# A nanobody on the strands and N terminus of TusA

An aspartate just after the target's first methionine sits among arginine, phenylalanine and tyrosine side chains of the starting nanobody. The target is the sulfurtransferase TusA from Rhodobacterales, and the site runs from its N-terminal loop across neighboring strands. All structures and binding changes here are computed, with nothing measured at the bench.

Target: MDSVETIDATGLLCPLPVLKLRKRLKSLAPGDCIEMLADDPAAIVDVPHFCTEAGHELLAATEKSGVQVYIVRKAVADIPTP

Starting nanobody: QVQLQESGGGLVQAGGSLRLSCAASGRTDSIRRMGWFRQAPGKEREFVAAIYLEFGFPNYADSVKGRFTISRDNAKNTVYLQMNSLKPEDTAVYYCAAKSYDNIYNEYKYWGQGTQVTVSS

Predicted starting complex, target first:
């Protein structure tokens, strides 16, 4: 099994791509990576914002042929509530 | 449509090295991730290594980490697997595989025919 799981959020509109990403990140161990595919223009802003707020690392973001690809690494430690 | 062709397999003594190549053709601009799987006789096919073509971000199976290196040459649409410190348990048919931007499932859709790697003690 490839060590990077892919989740498909294409066809989903705000807030669903981030909600799907958040749900799947809950099941990962700290330091694990996940790939998300999306095509909602709002995800371009929403995904980086979510990663910053939740403390996850956005390793890569790109778009090709209308499909956005996000590579996210789950936070190594819990982020204190501000 | 994407076609994959492996090369570089062969017979090598334990402790030796081989370099596998996988050349992609067809709609190569649609490929986002390429990698290597292997299957030994009587065993399930297993993941070895993969790389994101755009980002150059590699991942490895634990069993090969530190010994194998995946790399890409985007100008040639080719990925390489440098296999060092080879062991008899690395003996398998090695398959190149690819995911594309057209394929939104968590599966490698395109596969090569495989190349045999045999490591003798």
């Amino acid at each position: 099994m490839d060590s990077v799981e892919t989740i498909d959020a294409t066809g989903l509109l705000c807030p669903l791509p981030v909600l799907k990403l958040r749900k799947r990140l809950k099941s990962l161990a700290p330091g694990d990576c996940i790939e998300m595919l999306a095509d909602d223009p709002a995800a371009i802003v929403d995904v980086p914002h979510f990663c910053t707020e939740a403390g996850h690392e956005l390793l890569a973001a790109t778009e090709k042929s209308g499909v956005q690809v996000y590579i996210v690494r789950k936070a190594v430690a819990d982020i204190p509530t501000p | 449509q994407v076609q994959l062709q492996e090369s570089g397999g062969g017979l090598v003594q334990a402790g030796g090295s081989l370099r596998l190549s996988c050349a992609a053709s067809g709609r190569t601009d649609s490929i986002r991730r390429m990698g290597w799987f292997r299957q030994a006789p009587g065993k399930e096919r297993e993941f070895v290594a993969a790389i994101y073509l755009e980002f150059g971000f590699p991942n490895y199976a634990d069993s090969v980490k530190g010994r194998f290196t995946i790399s890409r040459d985007n100008a040639k649409n080719t990925v390489y697997l440098q296999m060092n410190s080879l062991k008899p348990e690395d003996t398998a048919v090695y398959y190149c595989a690819a995911k594309s931007y057209d394929n939104i499932y968590n599966e490698y859709k395109y596969w090569g025919q495989g190349t045999q790697v045999t490591v003798s003690s």

Numbering is sequential along each chain, not by an antibody scheme. Each candidate is made from the best design so far, the incumbent, and compared with it.

## CDR2 and the target's strands

Q: Binder Phe57 rests on target Leu59, and binder Tyr101 on target Lys64 and Val69. What follows from aspartate in place of Phe57 and tryptophan in place of Tyr101?

A: The calculation finds little difference, so the starting design stays. Asp57 forms a salt bridge with target Arg73, and Trp101 also reaches target Thr62 and Ile71. Losses elsewhere, including binder Asp29's backbone hydrogen bond to target Lys64, may offset these gains.

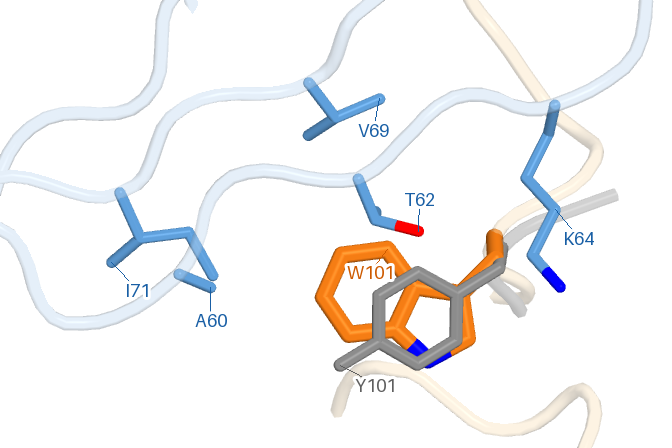
Tryptophan (orange) in place of Tyr101 (gray, overlaid on the new pose), with target Thr62, Lys64, Val69 and Ile71 in blue. The close-ups each come from a single predicted structure, whose polar contacts are dashed; the description keeps to bonds found in a majority of the models.

Q: Binder Tyr52 hydrogen-bonds to target Glu35 and lies against Ile71, while binder Glu54 grazes target Thr62. How do isoleucine in place of Tyr52 and leucine in place of Glu54 fare?

A: The candidate scores below the incumbent and has no reliable placement. Isoleucine cannot donate the hydrogen bond to Glu35, a plausible cause, though either edit could contribute.

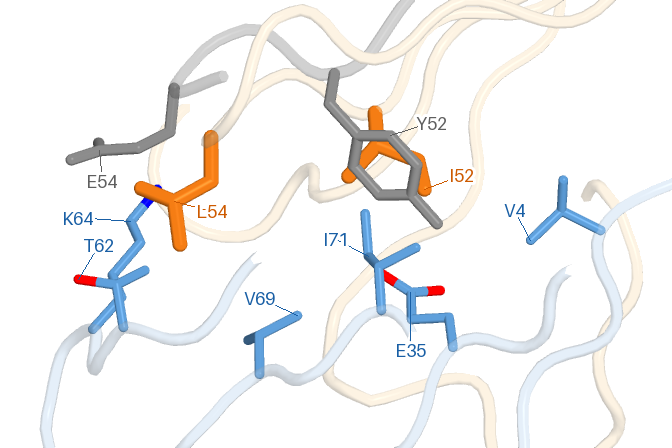
Isoleucine in place of Tyr52 and leucine in place of Glu54, with target Glu35, Thr62 and Ile71.

Q: Binder Arg33 forms a salt bridge with target Asp2, and binder Phe55 covers target Ala60, Thr62 and Ile71. What about lysine in place of Arg33 and threonine in place of Phe55?

A: The pair is predicted to improve binding greatly, and both edits carry forward. Lys33 keeps the salt bridge, while Thr55 makes only glancing contact. Binder Glu54 now pairs with target Lys64, and binder Asn59 hydrogen-bonds to target Asp2 and Ser3. Smaller side chains may let these polar groups meet, but the credit cannot be divided.

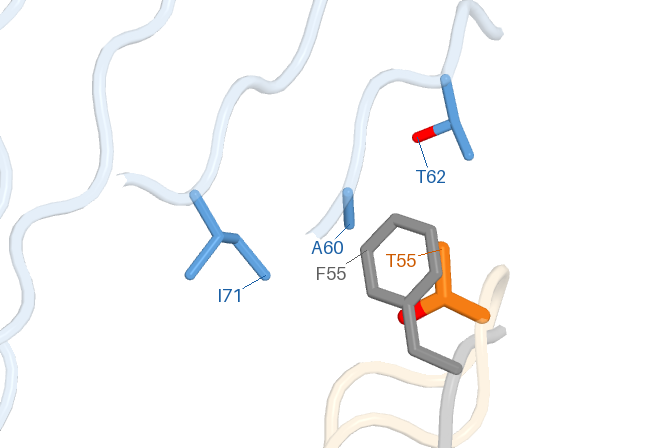
Threonine in place of Phe55, with target Ala60, Thr62 and Ile71.

Q: Besides those bonds, binder Asn59 touches target Val4, and binder Tyr101 leans on target Lys64 and Val67. What do serine in place of Asn59 and leucine in place of Tyr101 bring?

A: They are strongly disfavored by the calculation. Ser59 loses the hydrogen bonds, and Leu101 retains only Lys64. Both side chains may be too short for their partners.

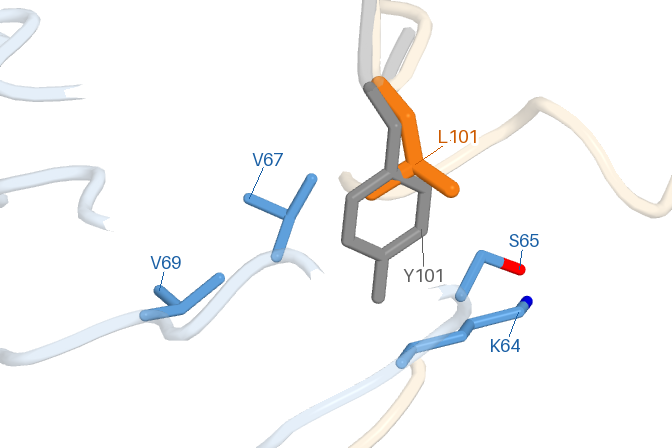
Leucine in place of Tyr101, with target Lys64, Val67 and Val69.

## CDR3 and the patch around target Glu35

Q: Binder Tyr105 only brushes target Asp8. What does glycine in place of Tyr105 do?

A: It is predicted to be helpful and joins the incumbent. Gly105 merely skims target Thr6, so contacts do not explain the gain. Glycine's backbone freedom may help the loop settle.

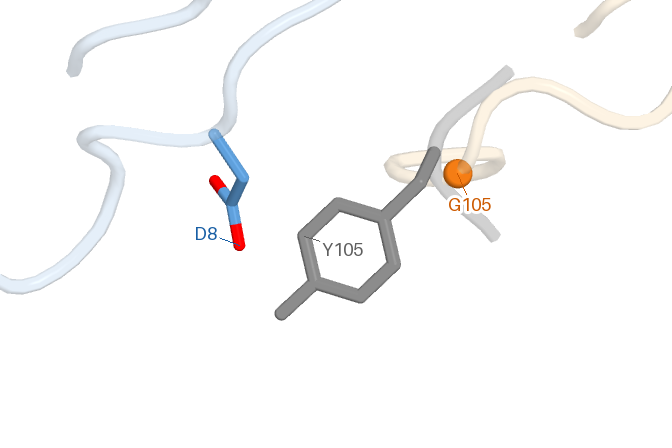
Glycine in place of Tyr105, with target Asp8.

Q: Binder Arg32 makes a salt bridge with target Glu35 and lies on Leu37. Binder Asn106 hydrogen-bonds to the backbone of target Thr6. How do histidine in place of Arg32 and lysine in place of Asn106 compare?

A: This candidate scores far below the incumbent, with no dependable pose. Histidine is shorter than arginine and usually neutral, and lysine lacks the amide that suits a strand's backbone. Either could matter.

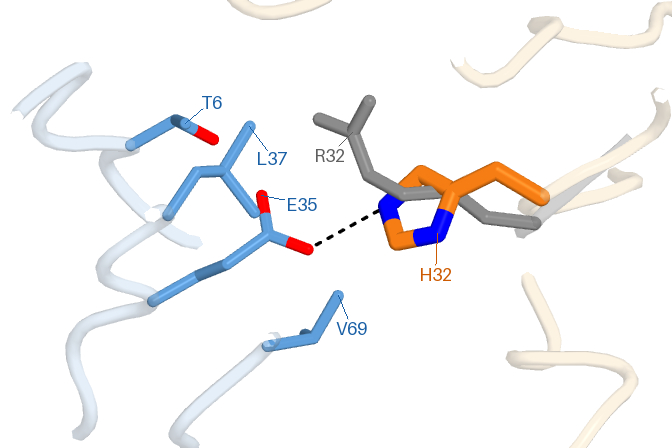
Histidine in place of Arg32, with target Glu35 and Leu37.

Q: Binder Tyr101 lies across target Lys64, Val67 and Val69, and binder Asn106 still bonds to target Thr6. What happens with arginine in place of Tyr101 and glutamate in place of Asn106?

A: The edits are predicted to impair binding severely, and the complex cannot be placed with confidence. Arginine would bring positive charge beside a lysine and valines, while glutamate cannot donate a hydrogen bond to a backbone carbonyl. Their effects are not separated.

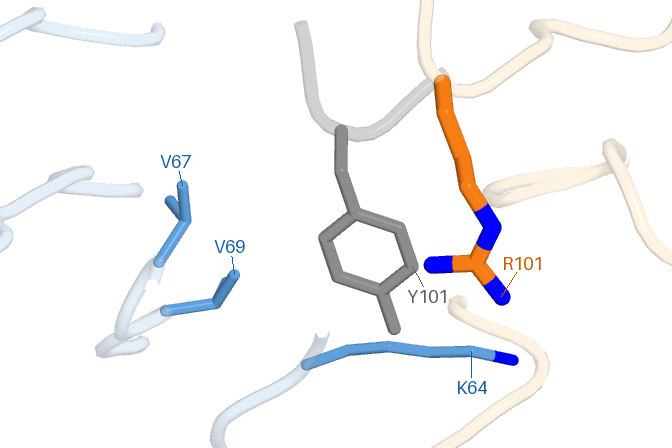
Arginine in place of Tyr101, with target Lys64, Val67 and Val69.

Q: Binder Tyr52 still contacts target Glu35 and Ile71. What is the effect of methionine in place of Tyr52 alone?

A: It is predicted to be very harmful. Met52 touches Glu35 and target Val69 but loses the hydrogen bond and the Ile71 contact. Binder Asn59 and Lys99 also lose bonds to target Asp2 and Thr6, respectively. The position appears to need more than hydrophobic bulk.

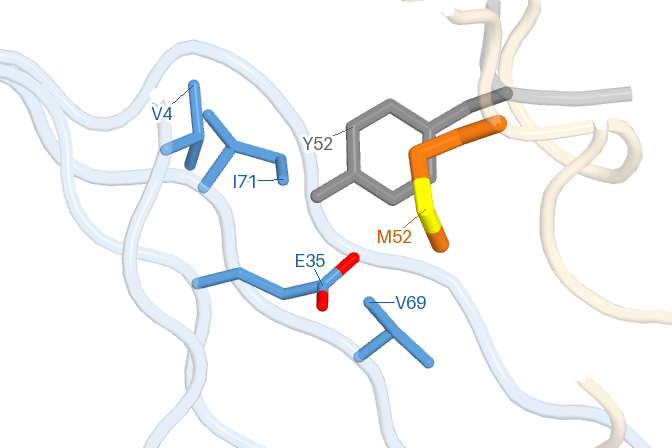
Methionine in place of Tyr52, with target Glu35, Val69 and Ile71.

Q: Binder Ile104 sits against target Asp8 and Leu37, while binder Glu107 has no lasting contact. What comes of tyrosine in place of Ile104 and alanine in place of Glu107?

A: The calculation favors this candidate, which becomes the incumbent. Tyr104 keeps those contacts and extends to target Thr10, while Ala107 stays clear of the target. The ring's broader coverage may help, as may shedding a negative charge when binding an acidic site.

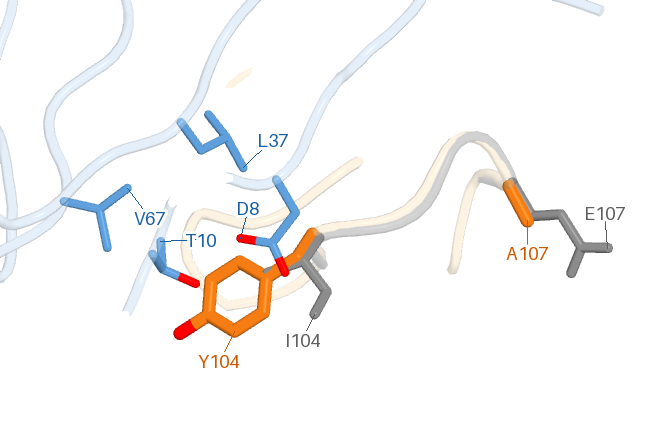
Tyrosine in place of Ile104 and alanine in place of Glu107, with target Asp8, Thr10 and Leu37.

## The target's N terminus and nearby strands

Q: Binder Asn59 hydrogen-bonds to target Asp2 and Ser3, and binder Tyr108 both bonds to and rests on Asp2. How do glutamine in place of Asn59 and arginine in place of Tyr108 fare?

A: The candidate falls far below the incumbent in the calculation, with an uncertain pose. Arginine could in principle pair with aspartate, but these flexible side chains may not reproduce the original geometry.

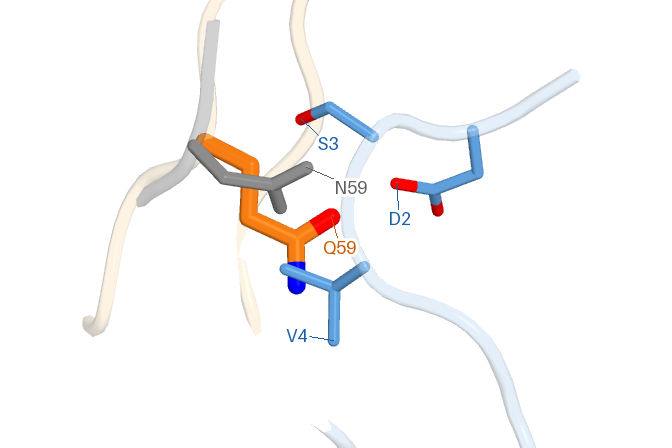
Glutamine in place of Asn59, overlaid on the incumbent's pose, with target Asp2, Ser3 and Val4.

Q: Binder Lys33 pairs with target Asp2, and binder Ala107 makes no steady contact. What about arginine in place of Lys33 and glutamate in place of Ala107, both starting residues?

A: The reversal is predicted to impair binding. Arg33 keeps the salt bridge and adds target Val4, while Glu107 finds no partner. Binder Asn59 loses its hydrogen bonds, and binder Tyr60 its backbone bond to target Ser3. Arginine may crowd this network, though glutamate's charge could also count.

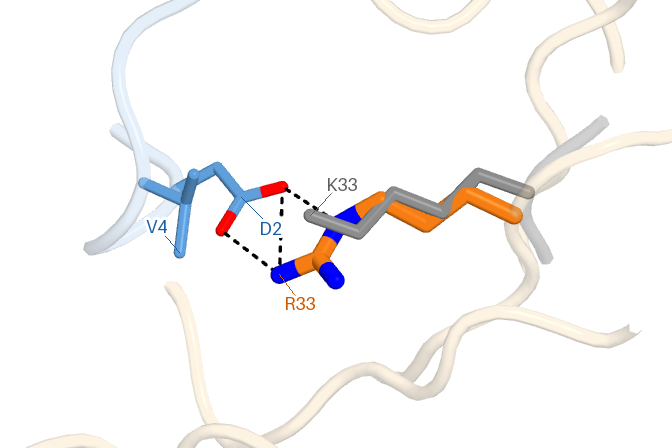
Arginine in place of Lys33, with target Asp2 and Val4.

Q: Binder Ala50 scarcely meets target Asp2, and binder Tyr52 bonds to target Glu35. What follows from leucine in place of Ala50 and phenylalanine in place of Tyr52?

A: The calculation strongly disfavors the pair. Leu50 presses on target Asp2 and Val4, and binder Asn59 loses its bond to Asp2. Phe52 keeps its packing but cannot hydrogen-bond. Crowding and the missing hydroxyl are both plausible causes.

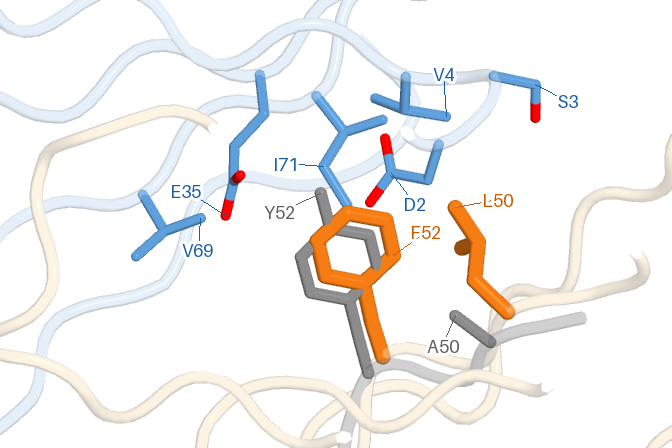
Leucine in place of Ala50 and phenylalanine in place of Tyr52, with target Asp2, Val4 and Glu35.

Q: Binder Tyr52 contacts target Glu35 and Ile71, and binder Tyr104 covers target Asp8, Thr10 and Leu37. How do phenylalanine in place of Tyr52 and tryptophan in place of Tyr104 compare?

A: They score far below the incumbent. Phe52 again packs without bonding to Glu35, and Trp104 misses Thr10. Every replacement tried for Tyr52 removes its hydroxyl and appears in a disfavored candidate, which suggests that group matters, though tryptophan may share the blame here.

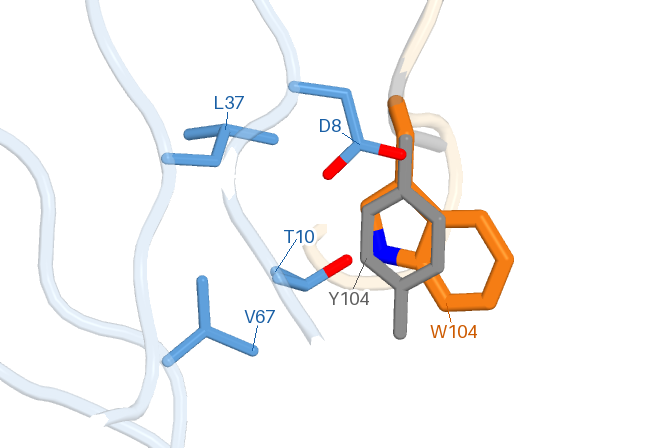
Tryptophan in place of Tyr104, with target Asp8, Thr10 and Leu37.

Q: Binder Tyr108 offers target Asp2 a ring and a hydrogen bond. What does leucine in place of Tyr108 do?

A: This edit alone is predicted to be very harmful, leaving no trustworthy pose. Leucine has neither ring nor hydroxyl, so one or both probably help hold the target's N terminus.

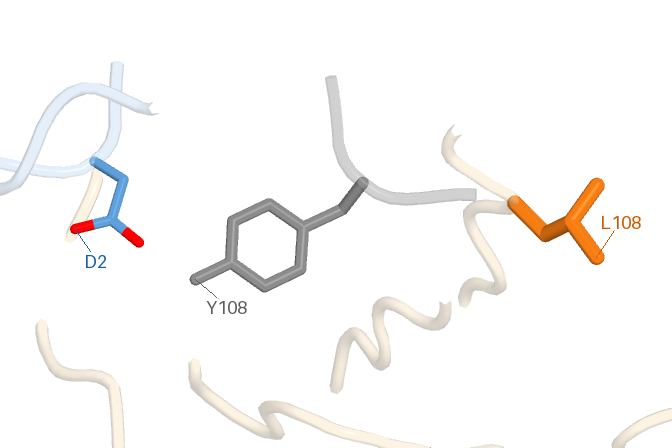
Leucine in place of Tyr108, overlaid on the incumbent's pose, with target Asp2.

Q: Binder Asn59 and Tyr108 both hydrogen-bond to target Asp2. What happens with aspartate in place of Asn59 and glutamate in place of Tyr108?

A: Predicted binding drops sharply, and the placement is unreliable. Both edits exchange a hydrogen-bond donor for a carboxylate, which would likely repel Asp2.

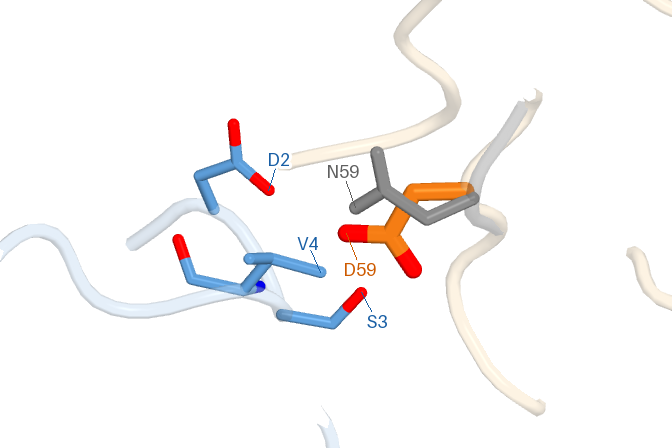
Aspartate in place of Asn59, overlaid on the incumbent's pose, with target Asp2, Ser3 and Val4.

Q: Binder Thr55 lightly touches target Ala60 and Thr62, and binder Tyr108 bonds to target Asp2. What about alanine in place of Thr55 and arginine in place of Tyr108?

A: The candidate is heavily disfavored by the calculation, and no clear pose emerges. Losing Tyr108 is the likelier cause, given the leucine result, but alanine's own effect is unknown.

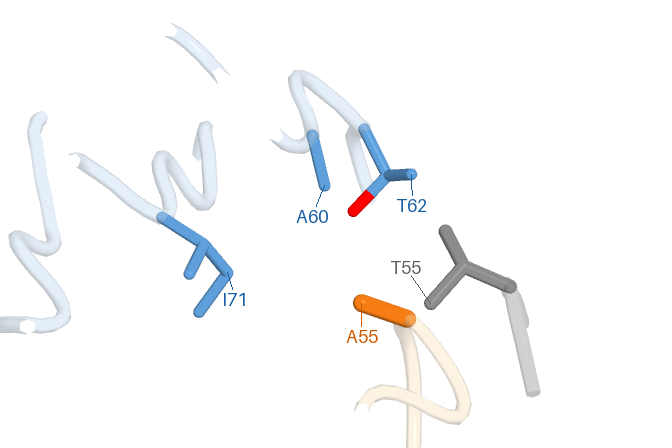
Alanine in place of Thr55, with target Ala60 and Thr62.

## Around target Leu37

Q: Binder Arg32 pairs with target Glu35 and rests on Leu37, while binder Ala107 remains free. What comes of tyrosine in place of Arg32 and glutamate in place of Ala107?

A: The combination is predicted to impair binding greatly. Tyr32 hydrogen-bonds to Glu35 but trades Leu37 for target Val69, and Glu107 again has no partner. Although binder Lys33 now also pairs with Glu35, the more negative binder may suit this acidic surface poorly.

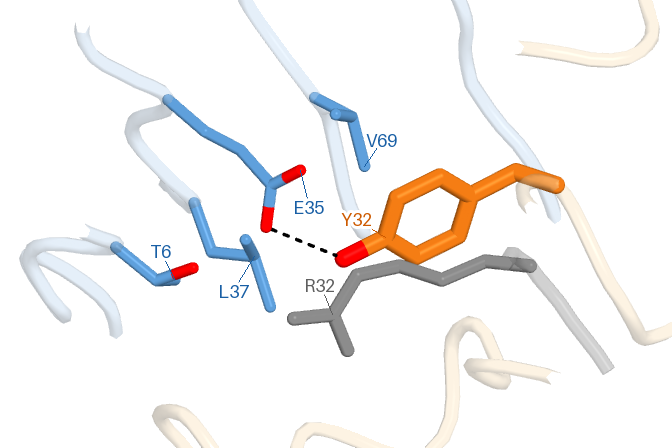
Tyrosine in place of Arg32, with target Glu35, Leu37 and Val69.

Q: Binder Arg32 and Tyr104 both touch target Leu37, with the arginine also reaching Glu35 and the tyrosine Asp8 and Thr10. How do glycine in place of Arg32 and histidine in place of Tyr104 fare?

A: This candidate scores far below the incumbent and lacks a credible pose. Glycine removes the salt bridge and histidine offers a smaller ring, so either may contribute.

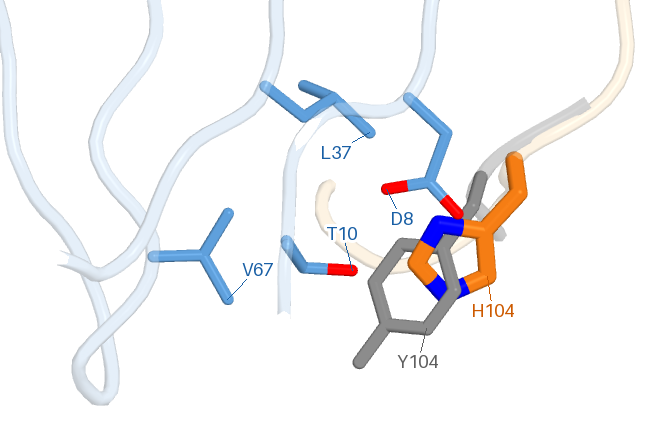
Histidine in place of Tyr104, with target Asp8, Thr10 and Leu37.

## The whole interface

The best design carries lysine in place of Arg33, threonine in place of Phe55, tyrosine in place of Ile104, glycine in place of Tyr105 and alanine in place of Glu107. It scores far above the start, with a confidently predicted interface.

Final nanobody: QVQLQESGGGLVQAGGSLRLSCAASGRTDSIRKMGWFRQAPGKEREFVAAIYLETGFPNYADSVKGRFTISRDNAKNTVYLQMNSLKPEDTAVYYCAAKSYDNYGNAYKYWGQGTQVTVSS

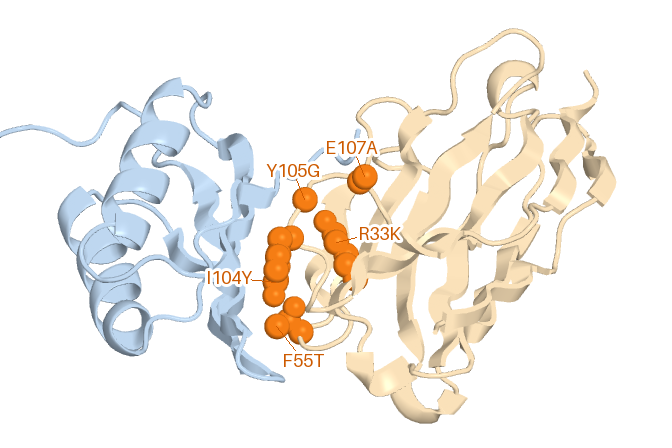
The final complex, with the target pale blue, the binder pale orange and the changed side chains as orange spheres.

The predictions favor meeting target Asp2 and Ser3 with positive charge and hydrogen-bond donors, supplied by binder Lys33, Asn59 and Tyr108. At target Glu35 they favor the charge of binder Arg32 and the hydroxyl-bearing ring of Tyr52. The two tyrosines have the firmest support, since replacing either alone is strongly disfavored.

Around these, the favored design uses binder Asn106's amide against the backbone of target Thr6, Tyr101's ring on target Lys64 and Val69, and Tyr104's ring across target Asp8, Thr10 and Leu37. It has small residues at binder positions 50, 55, 105 and 107, though only the glycine was tested alone. The predictions argue against carboxylates facing target Asp2, extra bulk beside the target's N terminus, and trading the polar contacts at target Asp2 and Glu35 for hydrophobic packing alone.